Q: The target is bacterial large ribosomal subunit protein uL23: MKDPRDIIIAPHISERSMMDMEEKGWYTFKVALKSNKTEIKSAIEEIFDVAVEKVTTNRMPGKKRRMGHTQGRTPKWKKARVKLAEGDRIEIFEGV
The starting nanobody, numbered sequentially, is: EVQLQASGGGLVQAGGSLRLSCAASGRTLRVIIMAWFRQAPGKEREFVTAINTVFGSTSYTDSVKGRFTISRDNAKNTVYLEMNSLKPEDTAVYYCATPLRNTITLSSRPEDYNYWGQGTQVTVSS

This is the structural model for those sequences.
Amino acid sequence: MKDPRDIIIAPHISERSMMDMEEKGWYTFKVALKSNKTEIKSAIEEIFDVAVEKVTTNRMPGKKRRMGHTQGRTPKWKKARVKLAEGDRIEIFEGV
Amino acid sequence: EVQLQASGGGLVQAGGSLRLSCAASGRTLRVIIMAWFRQAPGKEREFVTAINTVFGSTSYTDSVKGRFTISRDNAKNTVYLEMNSLKPEDTAVYYCATPLRNTITLSSRPEDYNYWGQGTQVTVSS
């Protein structure tokens, strides 16, 4: 079994994801490209000691970038959105 | 519950290097944030560095930037502090700590940390 910390790579912070968290209790993460919803749900539940009601995933294309004299793309990644059970939360703000 | 074990301290000459380890046991998946603090005799405990063990992000106090590096080995549930270019002012007991809260943010405040390892002494001679 993969270490849960190898499945969940980073929080995904954008204006949209912050609104979704505040309004609906949905949290967004960058996750391992090869992970599935079941693995993602289990990883979040184990790491954060929460109950996950729903998981959705999307494969995200890399963004075009100009790098000096060349043009390339950032790597593909998988976005996961998770809905926590009522009353569960994950603090994602800095600890000030 | 979580237990933390800090090790790797010692005596070193100025300009030298040391590597500290903080091994976690118990409910190790709850160790989302790991921080190093240090306390010199007669002074308050001060923040040195922290790492998010899930995402790998780090934070450093200004006086150690460029000299100290925090890293993790999740397979061993261990966080490392590589200390280079050591100065006499780095002399202190070094503690590792993790918070109680279900958080992914890095904090430099000691009051945000609820589980503390026993310290390891670092002494840098001039």

A: Every structure and binding verdict here comes from computation, not experiment.

Q: Does binding get better or worse with the nanobody's CDR3 substitutions Asn102 to Ser, Thr105 to Asp and Arg109 to Ser?

A: Worse, the predictions say. Neither design docks reliably, so contacts cannot explain why.

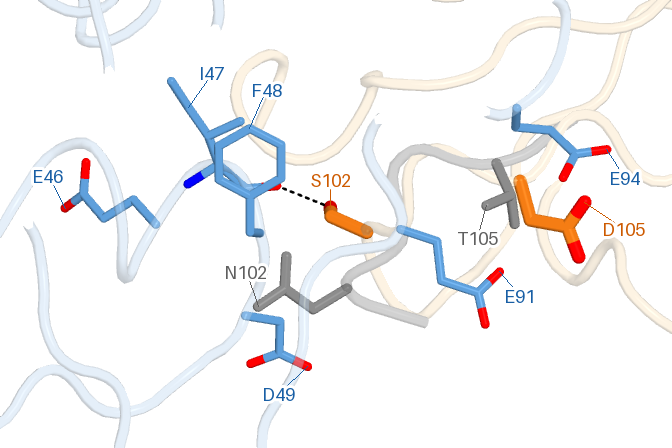
Asn102 to Ser and Thr105 to Asp near target Phe48, Glu91 and Glu94, with the old binder overlaid on the new pose (old side chains gray, new orange, target blue). In every panel, a dashed line is a polar contact in that particular model; the text goes by what most predictions agree on, which may be fewer bonds.

Q: Is Leu29 to Glu, in CDR1, a downgrade?

A: Yes, a predicted downgrade, again with no dependable placement to interpret. The starting design remains the incumbent.

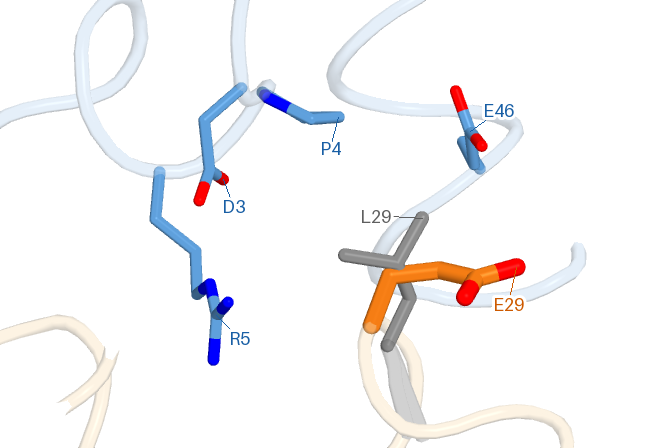
Leu29 to Glu beside target Pro4, Arg5 and Glu46.

Q: What's Thr105 to Tyr alone likely to do to binding?

A: Likely enhance it greatly, making this the incumbent. A credible binding mode emerges, with Tyr105 lying against target Phe93 and Glu94 and hydrogen bonding to Glu94. Its broad ring and polar hydroxyl plausibly suit this mixed aromatic and acidic patch.

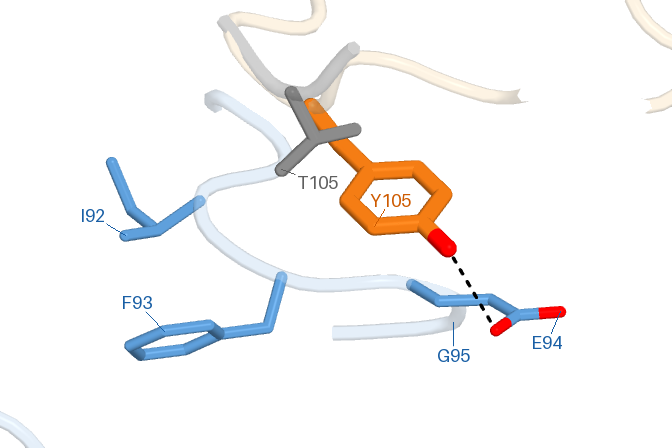
Thr105 to Tyr beside target Phe93 and Glu94.

Q: How do Leu29 to Met, Arg101 to His and Ile104 to Thr alter recognition?

A: Predicted recognition is about unchanged, so the incumbent stays. Met29 additionally reaches target Ile47, while His101 trades a salt bridge to target Glu91 for a hydrogen bond. Thr104 gives up nonpolar contact with target Pro11 and Ile92 but adds hydrogen bonds to the target backbone. Gains and losses may cancel.

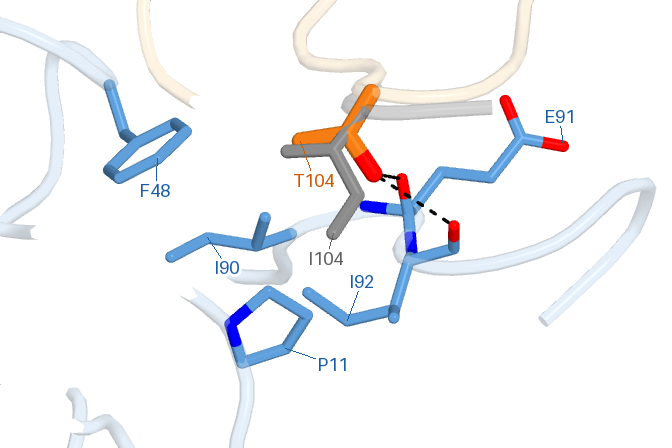
Ile104 to Thr among target Pro11, Phe48 and Ile92.

Q: Is binding better or worse with Thr28 to Phe in CDR1?

A: Worse, most likely. Phe28 rests against target Arg5, which threonine only grazes. Binder Arg30 gains a salt bridge to target Asp49 but loses its hydrogen bond to the target's Ile47 backbone. The contacts don't clearly explain the decline.

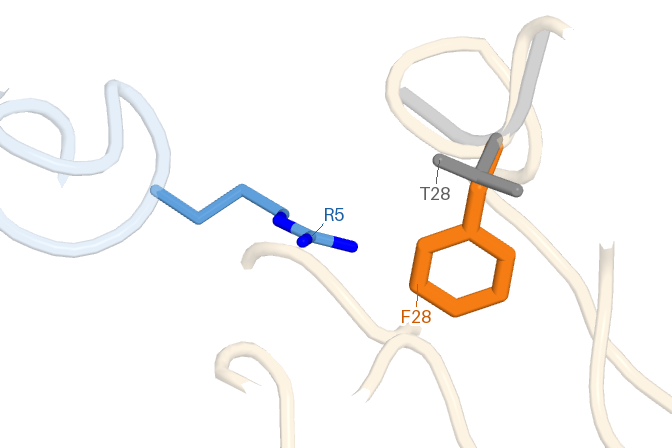
Thr28 to Phe beside target Arg5.

Q: Should Arg27 to Tyr, Ile104 to Val and Tyr105 to Trp count as a downgrade?

A: Yes, as modelled. Tyr27 forfeits the salt bridge to target Asp49, the shorter Val104 misses target Pro11, and Trp105 keeps the ring contacts without the hydrogen bond to target Glu94. Any of these could contribute.

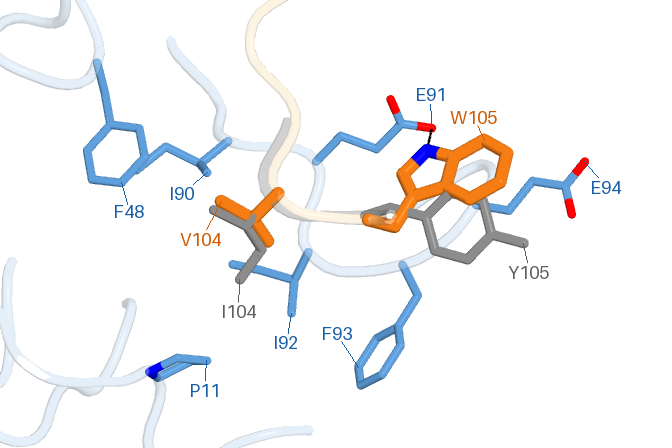
Ile104 to Val and Tyr105 to Trp near target Pro11, Phe48, Phe93 and Glu94.

Q: What are Leu29 to Phe, Ile32 to Leu (both CDR1) and Thr103 to Ser (CDR3) likely to do to binding?

A: Likely diminish it. Phe29 loses target Arg5, while Leu32 still meets target Ile47 and Phe48. Ser103 retains a hydroxyl but drops threonine's hydrogen bonds to target Glu91; perhaps the missing methyl helps orient it. Binder Arg27 also loses its salt bridge.

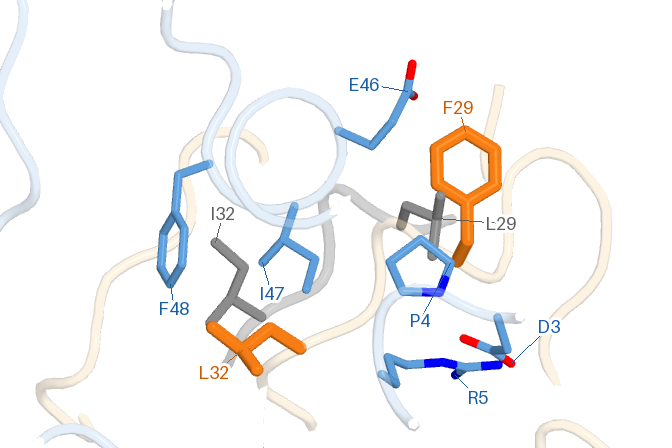
Leu29 to Phe and Ile32 to Leu near target Pro4, Glu46, Ile47 and Phe48.

Q: How is recognition altered by Leu29 to Tyr, Asn102 to Ser and Tyr105 to Gln?

A: Predicted recognition worsens sharply, leaving no reliable docking. In the incumbent, Asn102 nestles against target Phe48 and Ile90 and hydrogen bonds to the target backbone. Serine may be too small there, but the Tyr105 ring goes too, so blame cannot be assigned.

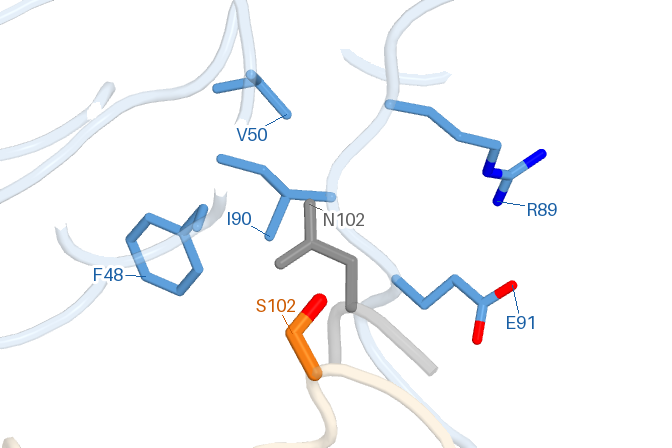
Asn102 to Ser near target Phe48, Arg89 and Ile90.

Q: Does binding get better or worse with Leu29 to Phe, Phe55 to Leu and Asn102 to Gly?

A: Much worse, most likely, and the placement becomes uncertain. Binder Phe55, in CDR2, covers target Ile8, Ile9, Ala10, Pro11 and Phe29. Leucine may underfill that nonpolar surface, and glycine may loosen CDR3.

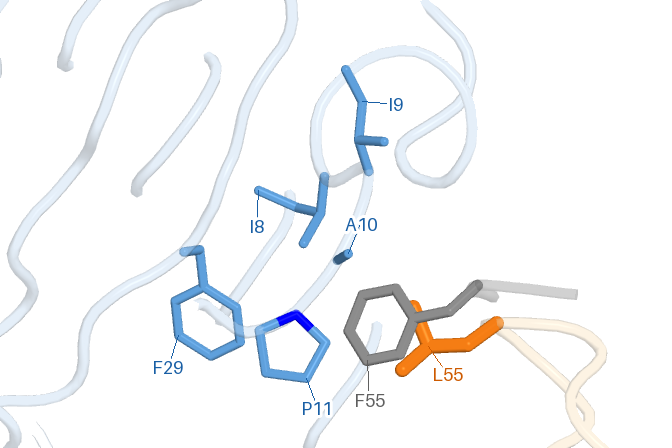
Phe55 to Leu beside target Ile8, Pro11 and Phe29.

Q: Is the variant with Phe55 to Val, Thr103 to Tyr and Tyr105 to Arg a downgrade?

A: Yes, a large predicted one, with no trustworthy complex. Two contacting rings disappear, and a bulky tyrosine replaces the threonine that hydrogen bonds to target Glu91.

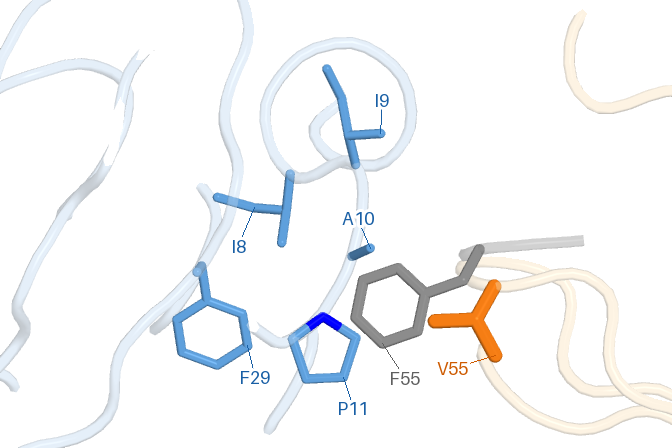
Phe55 to Val beside target Ile8, Pro11 and Phe29.

Q: What should Thr53 to Ser, Arg101 to His and Tyr105 to Val do to binding?

A: Likely diminish it; docking is again unreliable. Thr53, in CDR2, only brushes target Arg5, and His101 appears in an earlier variant that holds level, so suspicion falls on losing the tyrosine.

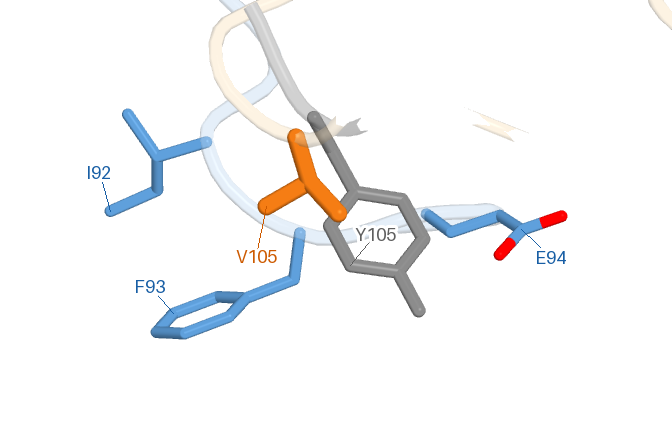
Tyr105 to Val beside target Phe93 and Glu94.

Q: How does Tyr105 to Ser alone alter recognition?

A: Modelled recognition worsens greatly, and the defined binding mode vanishes. This isolates the position: a hydroxyl on a short side chain apparently cannot replace tyrosine's reach and surface against target Phe93 and Glu94.

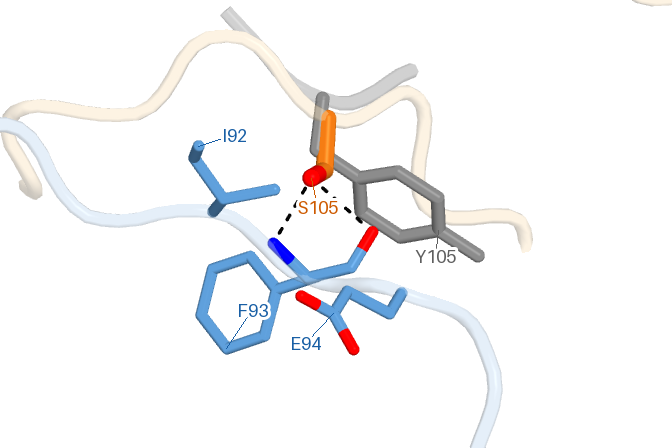
Tyr105 to Ser beside target Phe93 and Glu94.

Q: Is binding better or worse with Ile32 to Val, Pro99 to Ile and Asn102 to Pro?

A: Better, most likely, and all three enter the incumbent. Pro102 sheds asparagine's side-chain hydrogen bonds but adds target Val50 to its Phe48 and Ile90 contacts, keeping the backbone hydrogen bond with target Glu91. Its ring may suit this greasy pocket and stiffen CDR3, though no substitution is isolated. Val32 loses target Ile47, Ile99 makes no lasting contact, and binder Arg30 takes over the salt bridge to target Asp49 from Arg27.

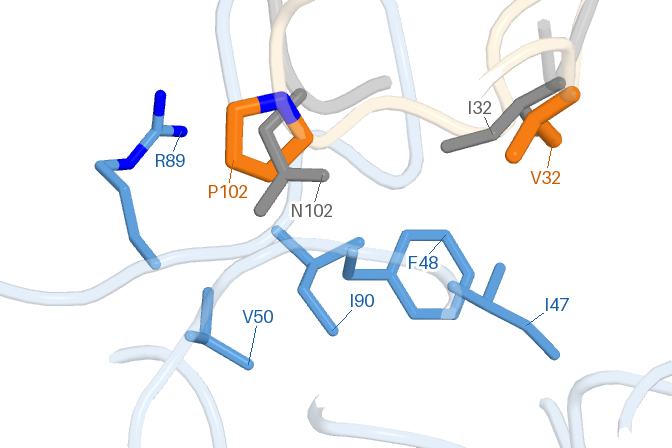
Asn102 to Pro and Ile32 to Val near target Phe48, Val50 and Ile90.

Q: Are Thr28 to Gln, Val31 to Ala and Pro110 to Glu a downgrade?

A: No, a predicted upgrade, and all three carry forward. Gln28 only skims target Arg5, as threonine does, while positions 31 (CDR1) and 110 (CDR3) have no steady target contact before or after. The contacts leave the gain unexplained.

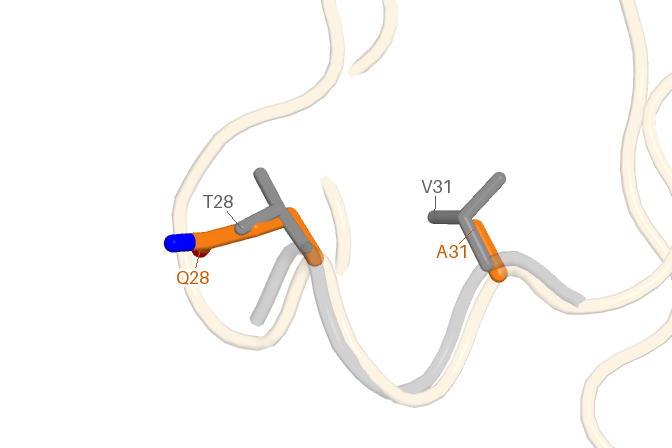
Thr28 to Gln and Val31 to Ala, with no target residue close enough to draw.

Q: What are Phe55 to Val, Arg101 to His and Tyr105 to Arg likely to do to binding?

A: Likely diminish it severely, with no credible docking left. Both rings and the Arg101 salt bridge go. Arg105 could in principle pair with target Glu91 or Glu94, but it evidently doesn't rescue this combination.

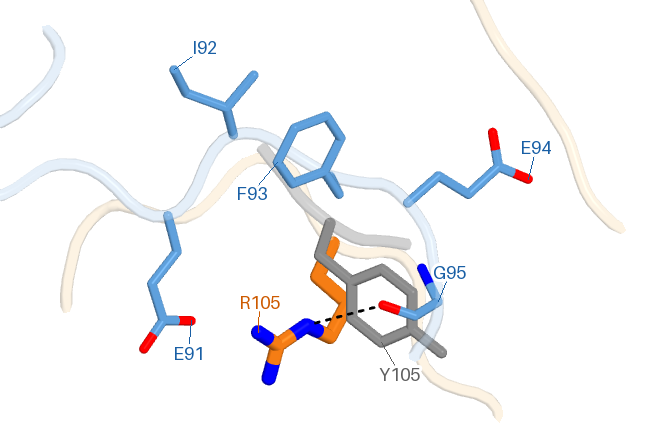
Tyr105 to Arg near target Glu91, Phe93 and Glu94.

Q: How do Leu29 to Phe, Arg101 to Gln and Tyr105 to His alter recognition?

A: Predicted recognition worsens. Phe29 adds target Glu46, but neutral Gln101 loses the salt bridge to target Glu91. His105 still touches target Phe93 and Glu94, yet misses Glu91 and the hydrogen bond to Glu94. These losses plausibly outweigh the gain.

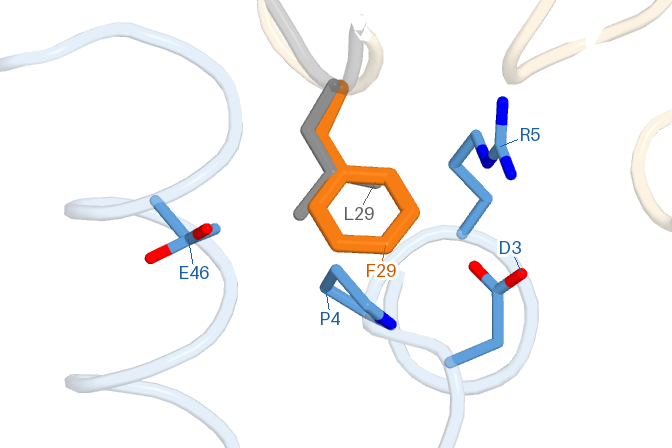
Leu29 to Phe beside target Pro4, Arg5 and Glu46.

Q: Which design comes out best?

A: The one carrying Gln28, Ala31, Val32, Ile99, Pro102, Tyr105 and Glu110. It is predicted to bind far better than the start, with moderate confidence in its interface: EVQLQASGGGLVQAGGSLRLSCAASGRQLRAVIMAWFRQAPGKEREFVTAINTVFGSTSYTDSVKGRFTISRDNAKNTVYLEMNSLKPEDTAVYYCATILRPTIYLSSREEDYNYWGQGTQVTVSS

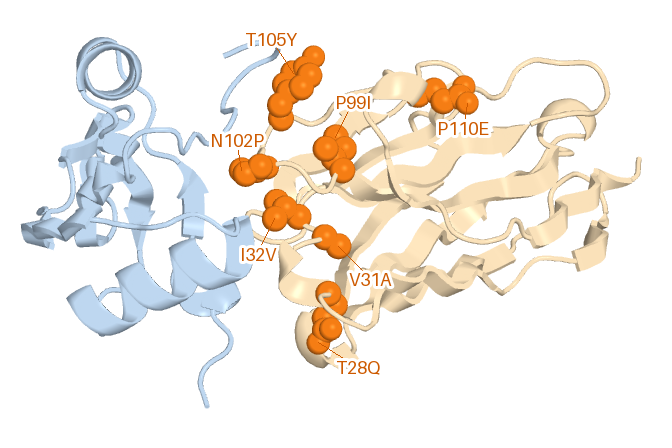
The final complex, target pale blue and binder pale orange, with changed side chains as orange spheres.

Q: What does this target want from a binder?

A: The predictions most clearly favor tyrosine at binder position 105, against target Phe93 and Glu94. They also favor CDR3 running along target Glu91, with backbone hydrogen bonds from Pro102 and Ile104, side-chain hydrogen bonds from Thr103 and a salt bridge from Arg101. Binder Arg30 and Arg109 pair with target Asp49 and Glu94. Nonpolar side chains complete the modelled fit: binder Val32, Pro102 and Ile104 surround target Phe48, binder Phe55 covers the patch from target Ile8 to Pro11, and binder Leu29 meets target Pro4 and Arg5.

The predictions argue against small residues at binder position 105 and phenylalanine at 28. Shrinking binder Phe55 or putting an aromatic at binder position 29 also looks unfavorable, although those substitutions only appear alongside others.